The target is ureidoglycolate lyase from an unclassified Devosia, and the sequence shown may be a single domain of it.

Target sequence: MQIEPITQDGLGDLALLLAAPDGQYRDLPQVVAHDDAPGHHGMAILCPQKIAEGPIQISTLERHPHSAQTFFAVSKTRWLVCLMPSQADGAPDIGEARCFVAGIGDAVCIHTNVWHAGLTVLDADARIAMMMWRSQSGEDGVVHTLETPLSFRL

Starting binder: SDEEKEELVEEAYKFFQRFLNMYMYQAKKQLKKKSEKDGEDDEELEERIERLAENFEEMIEQFEEIMEEELEED

Computed backbone of the complex, before any changes:
Amino acid sequence: MQIEPITQDGLGDLALLLAAPDGQYRDLPQVVAHDDAPGHHGMAILCPQKIAEGPIQISTLERHPHSAQTFFAVSKTRWLVCLMPSQADGAPDIGEARCFVAGIGDAVCIHTNVWHAGLTVLDADARIAMMMWRSQSGEDGVVHTLETPLSFRL
Amino acid sequence: SDEEKEELVEEAYKFFQRFLNMYMYQAKKQLKKKSEKDGEDDEELEERIERLAENFEEMIEQFEEIMEEELEED
Repeated sequence: MQIEPITQDGLGDLALLLAAPDGQYRDLPQVVAHDDAPGHHGMAILCPQKIAEGPIQISTLERHPHSAQTFFAVSKTRWLVCLMPSQADGAPDIGEARCFVAGIGDAVCIHTNVWHAGLTVLDADARIAMMMWRSQSGEDGVVHTLETPLSFRL
Repeated sequence: SDEEKEELVEEAYKFFQRFLNMYMYQAKKQLKKKSEKDGEDDEELEERIERLAENFEEMIEQFEEIMEEELEED
């Protein structure tokens, strides 16, 4: 499958692209979306290592039932957003999976309950900021492991 | 070069500030809407806003530490 340049049209209903020129982010309530569960807004800085040589393969997917999740790079790197809708039974719709390449200055807010892969960075070890609602229960992750990995090409 | 590194860090910081300002605005607005729906009094709302501000202060501190680390790398 082909990796695409990130665009709002490509992301559709799965995520919001927050391209960050001199633009503004006013009136974007989706970025703070969460259910009524008690919790607080939080941030983490993730430090993924540069992907190993070879095909980009994805076996583990996750979704967050209680919160939207926003990522943006703090280091100069290309990074990947792989995501897909759910089937009627809630499992990932792998036939609709898409993978996008983003860069510094892009923020991506993945909507609540959208299946997505973990962070992949292409050029160098990097720092990626992540912001989301932290449920007080601590349970906000549903994981799905694919029997056959998704494979993407640049 | 050290100059290119400083420019990238400064640009990331400006991006983070714009994003965080929007995020905080939306979070506060969401909190006020929920307070109105739940019929909270002004003291309850003020407590929630205060906790929100503490959250954001922690986020700002984390981000500032990372930006300092980026500048200190050889």

Every structure and outcome below was computed rather than measured, with predicted complexes judged at their binding interface.

Relative to the starting design, the first round's substitution, L8F, left the predicted association with the target essentially unchanged. The leucine, in the binder's first helix, had only grazed target K76, whereas the phenylalanine lay against target V74, S75, K76 and I104. Touching more surface brought no clear benefit, and the starting design remained the current lead.

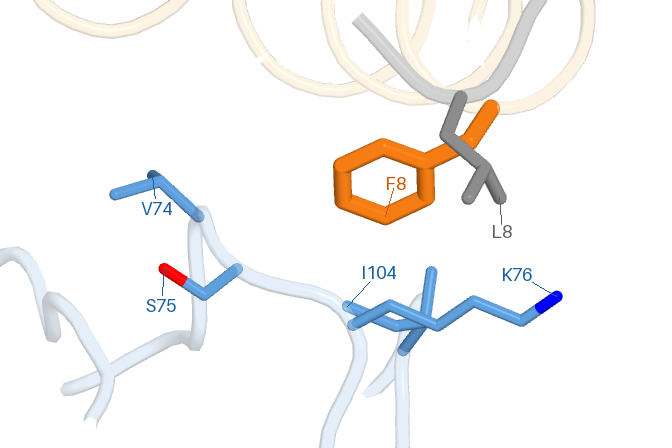
L8F beside target V74, S75, K76 and I104, with the old side chain in gray, the new one in orange and target residues in blue. Each close-up shows one of several predicted models, with close polar atoms joined by dashes; the description keeps to bonds found in a majority of the models.

For Y23Q, also in the first helix, predicted affinity was lower than the current lead's. The tyrosine had rested against target V31, V32 and M131, while glutamine reached only M131. A smaller, polar side chain probably covered this hydrophobic patch less well than an aromatic ring, and Y23 was retained.

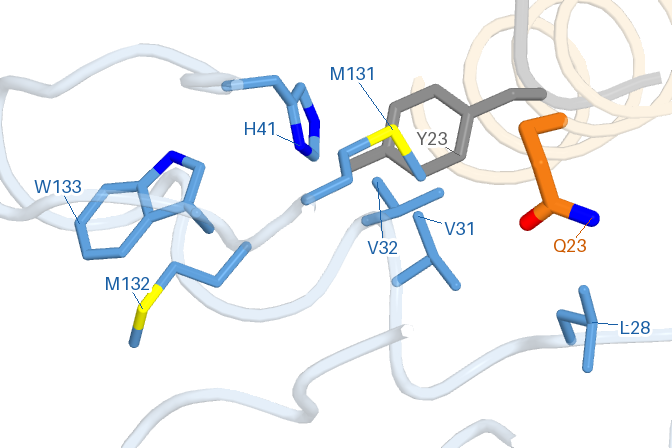
Y23Q with nearby target residues, including V31, V32 and M131.

With E70Q, the binder was predicted to bind about as well as before. Removing this charge from the second helix turned a glancing contact with target S75 into a closer one, but the difference seemed to matter little. The substitution was not kept.

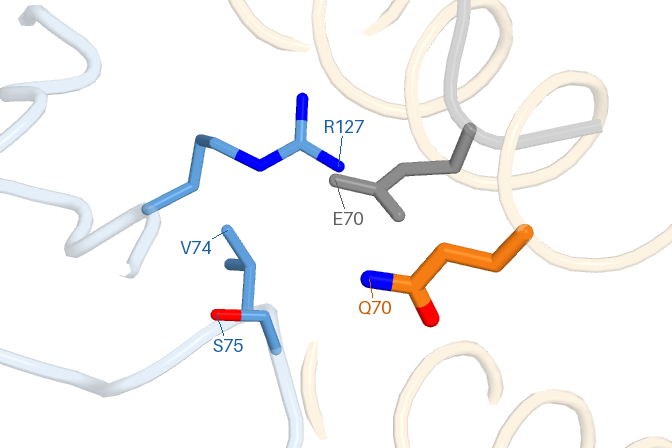
E70Q near target V74, S75 and R127.

Introducing Q26M had no appreciable effect on modelled binding. The binder's glutamine had lain along target L28, P29 and V32, and methionine preserved those contacts while adding D27. Both side chains are long and unbranched, which may explain why either fitted. The current lead stood.

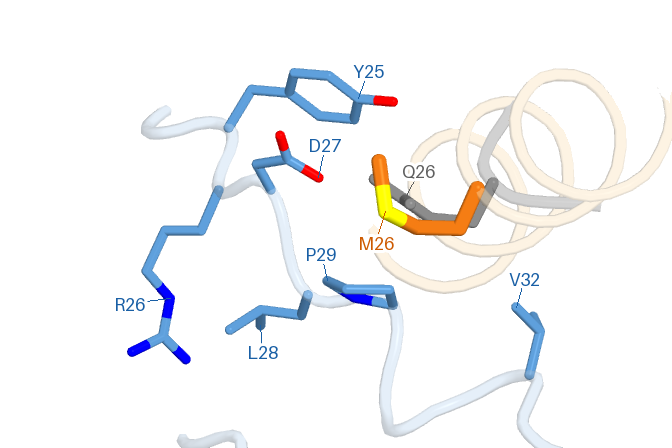
Q26M alongside target D27, L28, P29 and V32.

Relative to the current lead, Q30Y strengthened the predicted association. Glutamine at this first-helix position had hydrogen-bonded to target H34 and the backbone of V32. Tyrosine lay against both residues and hydrogen-bonded to the backbone of H34. Its advantage plausibly came from offering a broad ring while still satisfying a polar backbone group. The Q30Y design became the current lead.

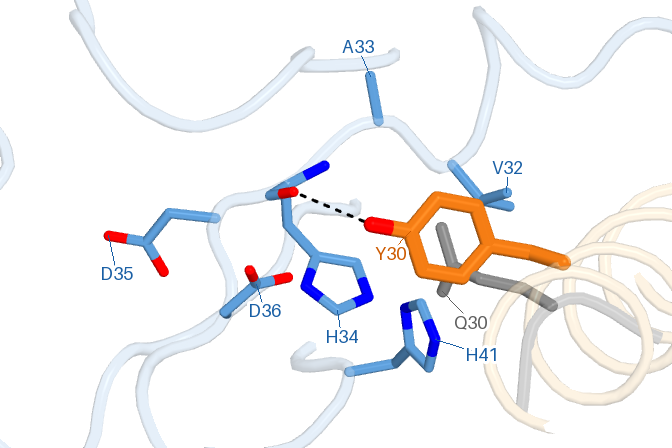
Q30Y beside the target segment from V32 to D36, and H41.

The next round paired F19Y with Y30F, and predicted affinity fell. At binder position 19, in the first helix, the added hydroxyl hydrogen-bonded to target T70, but the ring left F72 and A107 while reaching L18. At position 30, removing the hydroxyl went with loss of the backbone bond to target H34 and the contact with V32. Either change could have been responsible, and neither was kept.

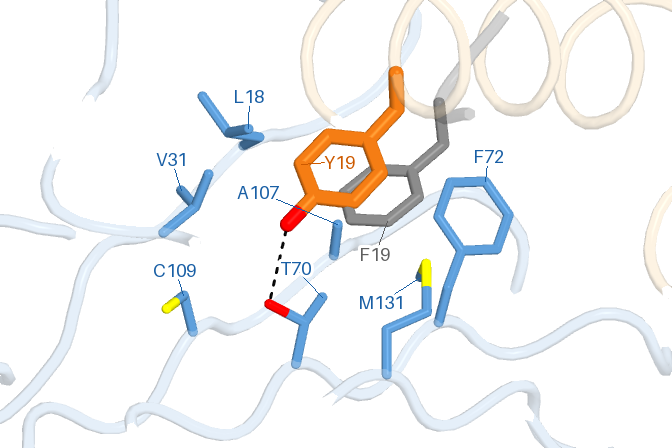
F19Y among target residues including L18, T70, F72, A107 and M131.

F56L gave a variant predicted to bind far worse. In the current lead, this second-helix phenylalanine rested against target H41, whereas leucine made no consistent contact with the target. Binder A27 also lost touch with H41. The size of the drop suggested that the ring helped seat the helices against the target, perhaps by supporting the binder's own core as well. F56 stayed.

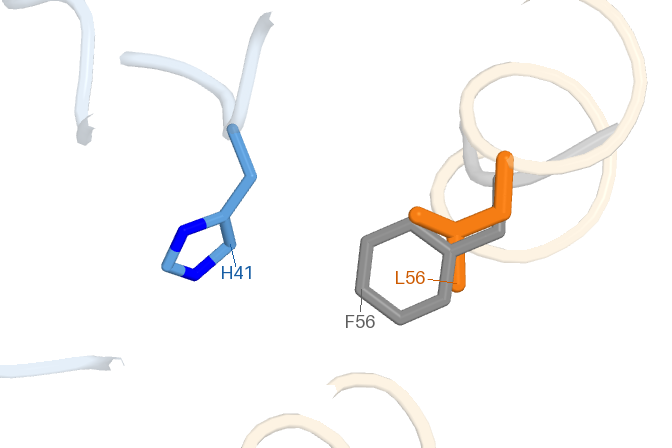
F56L next to target H41.

When introduced into the first helix, N21L impaired modelled binding. The asparagine had only brushed target Y25, and leucine had no lasting partner, so the local contacts did not explain the result. Elsewhere, hydrogen bonds from binder Q26 and N55 to the target backbone disappeared, hinting at an indirect effect. The substitution was dropped.

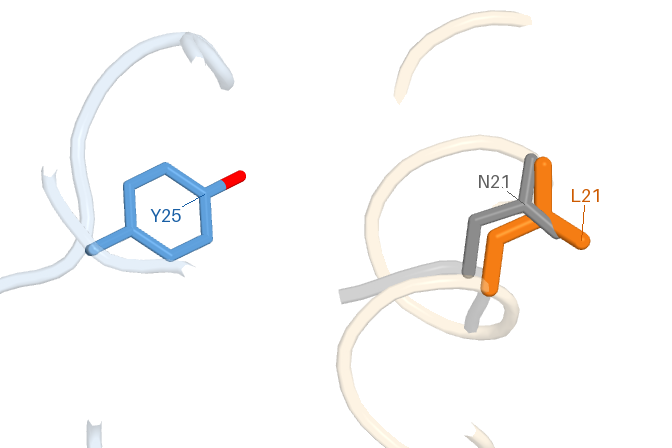
N21L near target Y25.

Compared with the current lead, F19I and Y23R together weakened the predicted association. Isoleucine kept target F72, A107 and M131 but lost T70. Arginine hydrogen-bonded to T70 and still met M131, but gave up the tyrosine's contacts with target V31, V32 and H41, including a hydrogen bond to H41. As with Y23Q, leaving the valines may have been costly, although F19I could have contributed. Both aromatic residues were retained.

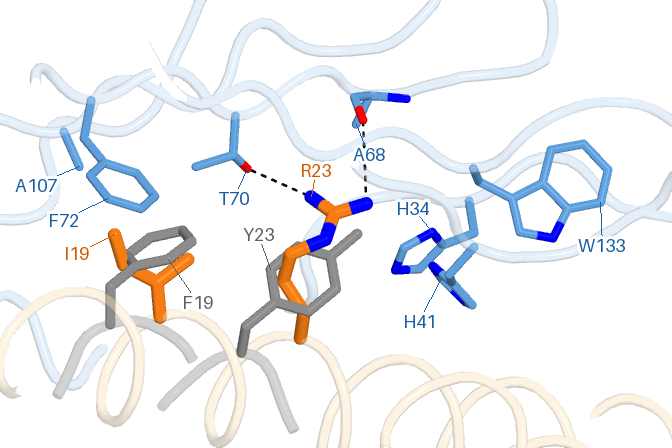
Y23R and F19I with target residues including H41, T70, F72 and A107.

For N55Y combined with F56L, predicted affinity was much lower. The binder's N55, in the second helix, had lain against target H41 and hydrogen-bonded to its backbone, while tyrosine merely skimmed G42. Leucine at position 56 met target M43 instead of H41. Because F56L alone had already caused a large drop, this round said little about N55Y itself. The current lead was unchanged.

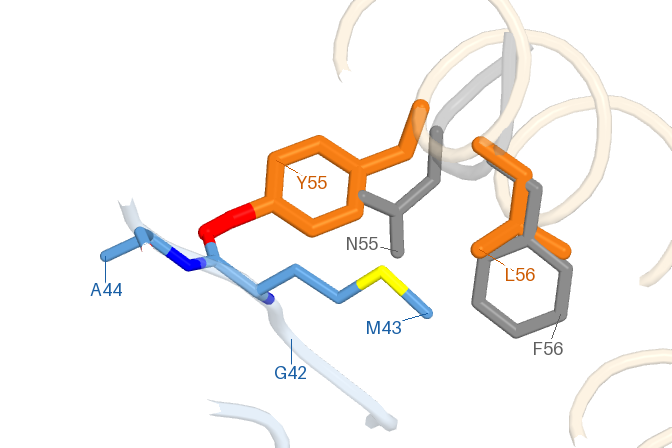
N55Y and F56L near target G42, M43 and A44, with the old binder overlaid on the new pose.

The variant carrying N55Q and F63Y was predicted to bind worse. Glutamine preserved the hydrogen bond to the backbone of target H41 but no longer nestled against that residue, and binder F56 lost it too. Farther along the second helix, tyrosine met target V74 just as phenylalanine had. Disturbance around H41 was a plausible cause, though a penalty from the new hydroxyl could not be excluded. Neither substitution was kept.

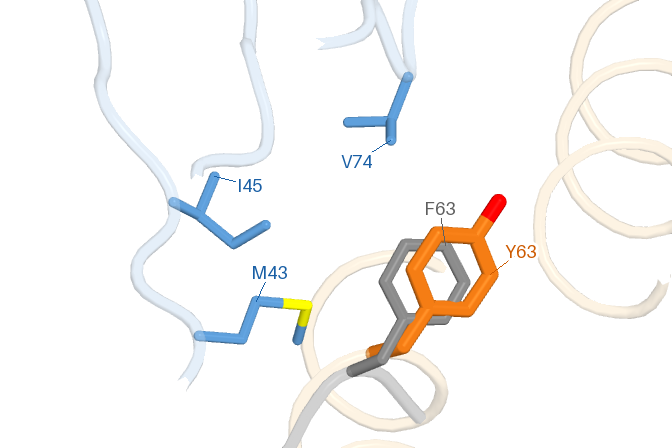
F63Y beside target M43, I45 and V74.

Introducing K29H made little difference to modelled binding. The first-helix lysine had formed a salt bridge with target D27, and histidine replaced it with a hydrogen bond while staying against the same residue. A full positive charge therefore seemed dispensable here, but with no predicted gain the current lead stood.

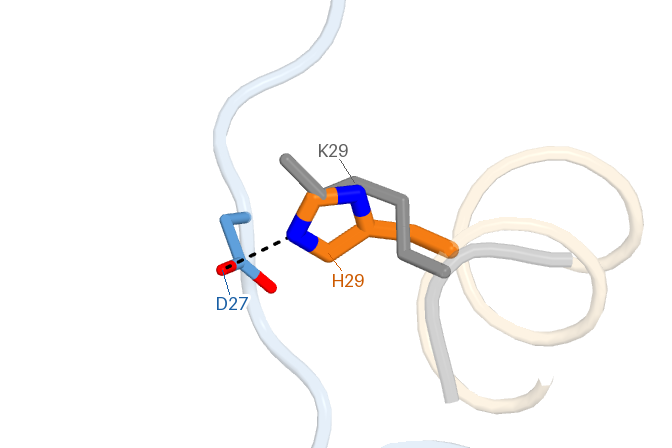
K29H next to target D27.

Against the current lead, L8M with N55Q weakened the predicted association. Methionine touched target K76 as leucine had. Glutamine, however, lost the backbone hydrogen bond and only grazed the target from H40 to M43, and binder F56 again came away from H41. N55Q was never tested alone, but its recurrence suggested that the shorter asparagine suited this spot better. The pair was discarded.

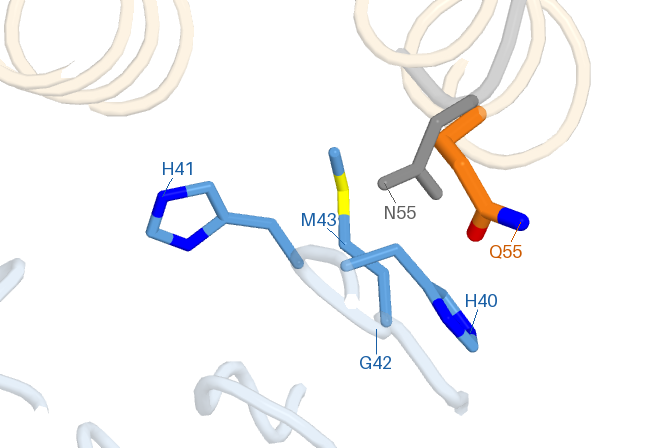
N55Q near target H40, H41, G42 and M43, with the old binder overlaid on the new pose.

For Y25K, predicted affinity was far below the current lead's. The binder's Y25, in the first helix, had lain against the target's own Y25 and hydrogen-bonded to target D27. Lysine might have been expected to pair with that aspartate, yet it found no stable contact, and backbone hydrogen bonds made by binder Q26 and N55 vanished too. The rigid ring and its hydroxyl probably anchored this target loop in a way a flexible charged chain could not, and the tyrosine stayed.

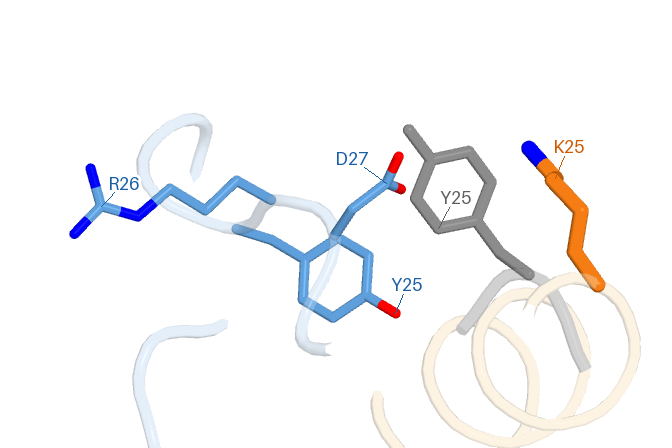
Y25K beside target Y25, R26 and D27.

With M22F and K29I together, the binder was predicted to bind better. Methionine at position 22 of the first helix had touched only target Y25, whereas phenylalanine also reached L18, P21 and V31. Isoleucine gave up the salt bridge to target D27 but stayed against that residue and added P29. Both substitutions extended nonpolar contact, a likely source of the gain, though their shares could not be separated. Both joined Q30Y in the new current lead.

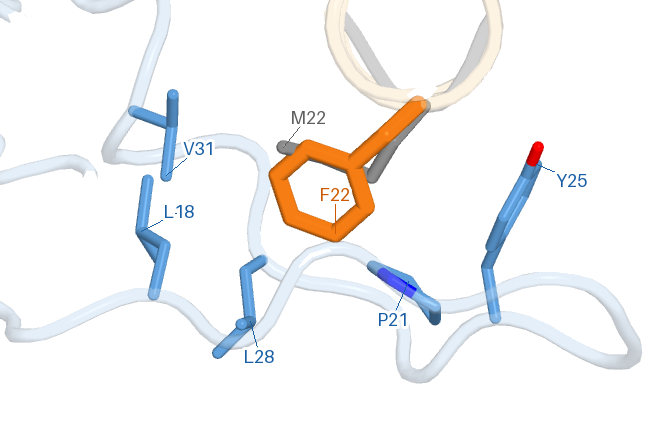
M22F among target L18, P21, Y25, L28 and V31.

Introducing A27F together with M59F impaired modelled binding. At position 27 in the first helix, the ring kept alanine's contact with target V32 and extended to H41 and M43. At position 59 in the second helix, phenylalanine kept target M43 and M131 but left H41 and G42 for A44, I45 and A129. Two new rings converging on M43 may have crowded each other, and the pair was not adopted.

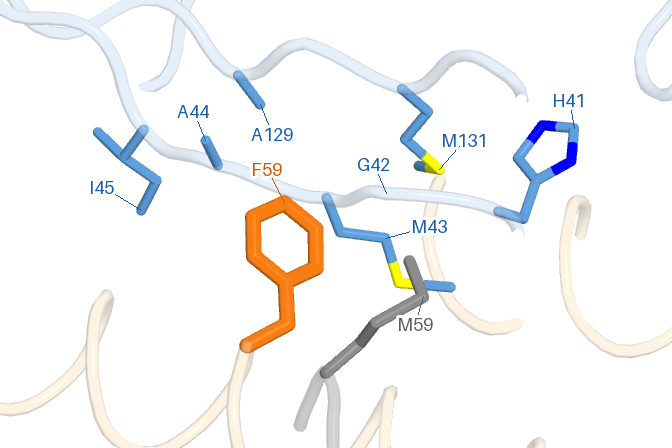
M59F with the target segment from H41 to I45, and A129 and M131.

Relative to the current lead, L20F with Q26Y greatly weakened the predicted association. Binder L20 had just reached target M131, and Q26 had lain against target L28 while hydrogen-bonding to the backbones of R26 and L28. The variant could not be placed reliably on the target, so its contacts offered no explanation. Added bulk at either first-helix position might have been responsible, and both substitutions were dropped.

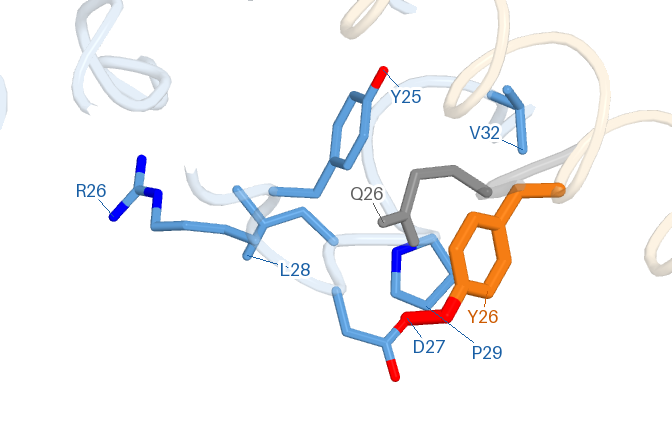
Q26Y with the target segment from Y25 to P29, and V32.

For F22I combined with K33R, predicted affinity was much lower, and the binder shifted on the target. Isoleucine touched target Y25 and L28 but lost the phenylalanine's reach to L18, P21 and V31. Arginine, farther along the first helix, lost the lysine's contact with target P29 and found no steady replacement. The result fitted a preference for a broad ring at position 22, without isolating it. The current lead held.

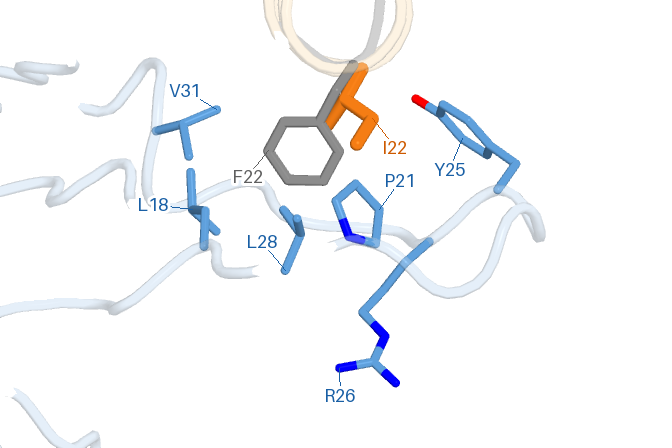
F22I among target residues including L18, P21, Y25, L28 and V31.

M59F on its own gave a variant predicted to bind better. The phenylalanine met the same target residues as methionine, namely H41, G42, M43 and M131, so a larger, more rigid side chain may simply have filled the site more snugly. Binder F19 also moved, leaving target L18, T70 and M131 and reaching A20 and G105. The earlier loss with this substitution thus pointed to A27F, alone or in combination with it. M59F was carried forward.

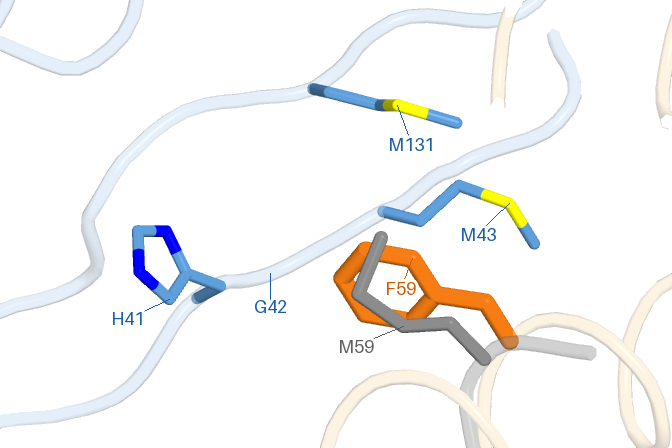
M59F against target H41, G42, M43 and M131.

That design, carrying M22F, K29I, Q30Y and M59F, was the best overall. It was predicted to bind far better than the starting binder, with a confidently modelled interface.

Final binder: SDEEKEELVEEAYKFFQRFLNFYMYQAKIYLKKKSEKDGEDDEELEERIERLAENFEEFIEQFEEIMEEELEED

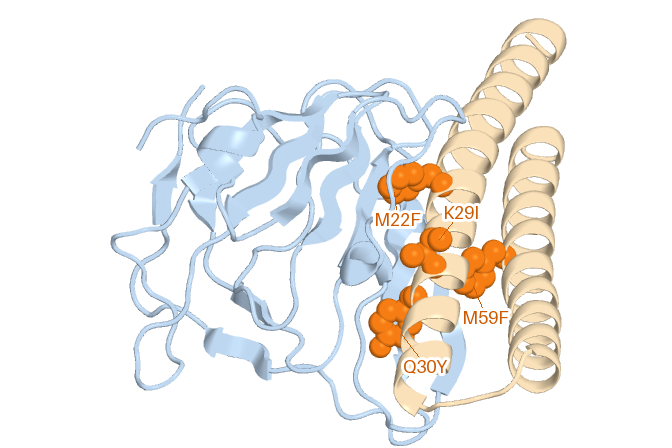
The whole final complex, with the target in pale blue, the binder in pale orange and side chains that differ from the start as orange spheres.

For this target, the predictions favored a largely aromatic binding face with well-placed hydrogen bonds. On the binder's first helix, F22 reached target L18, P21, Y25 and V31, and Y23 covered V31, V32 and M131. Binder F16 and F19 flanked target F72, although F16 was never varied and F19 was changed only in pairs. Tyrosine suited binder positions 25 and 30, where a ring came with a hydrogen bond to target D27 or the backbone of H34. Position 29 did not appear to need a charge, and isoleucine fitted there alongside M22F. On the second helix, the predictions favored phenylalanine at 56 and 59 and, less certainly, asparagine at 55, all gathered around target H41.

The clearest substitutions to avoid were those that replaced a ring at binder position 23, 25 or 56 with glutamine, lysine or leucine, respectively, and leucine at 21 was also disfavored. Extra bulk at 20, 26 or 27 was suspect, though tested only in pairs. Single changes at 8 and 70 gave no predicted benefit. The models favored rings that fitted particular sites on the target, and extra contact alone was not enough.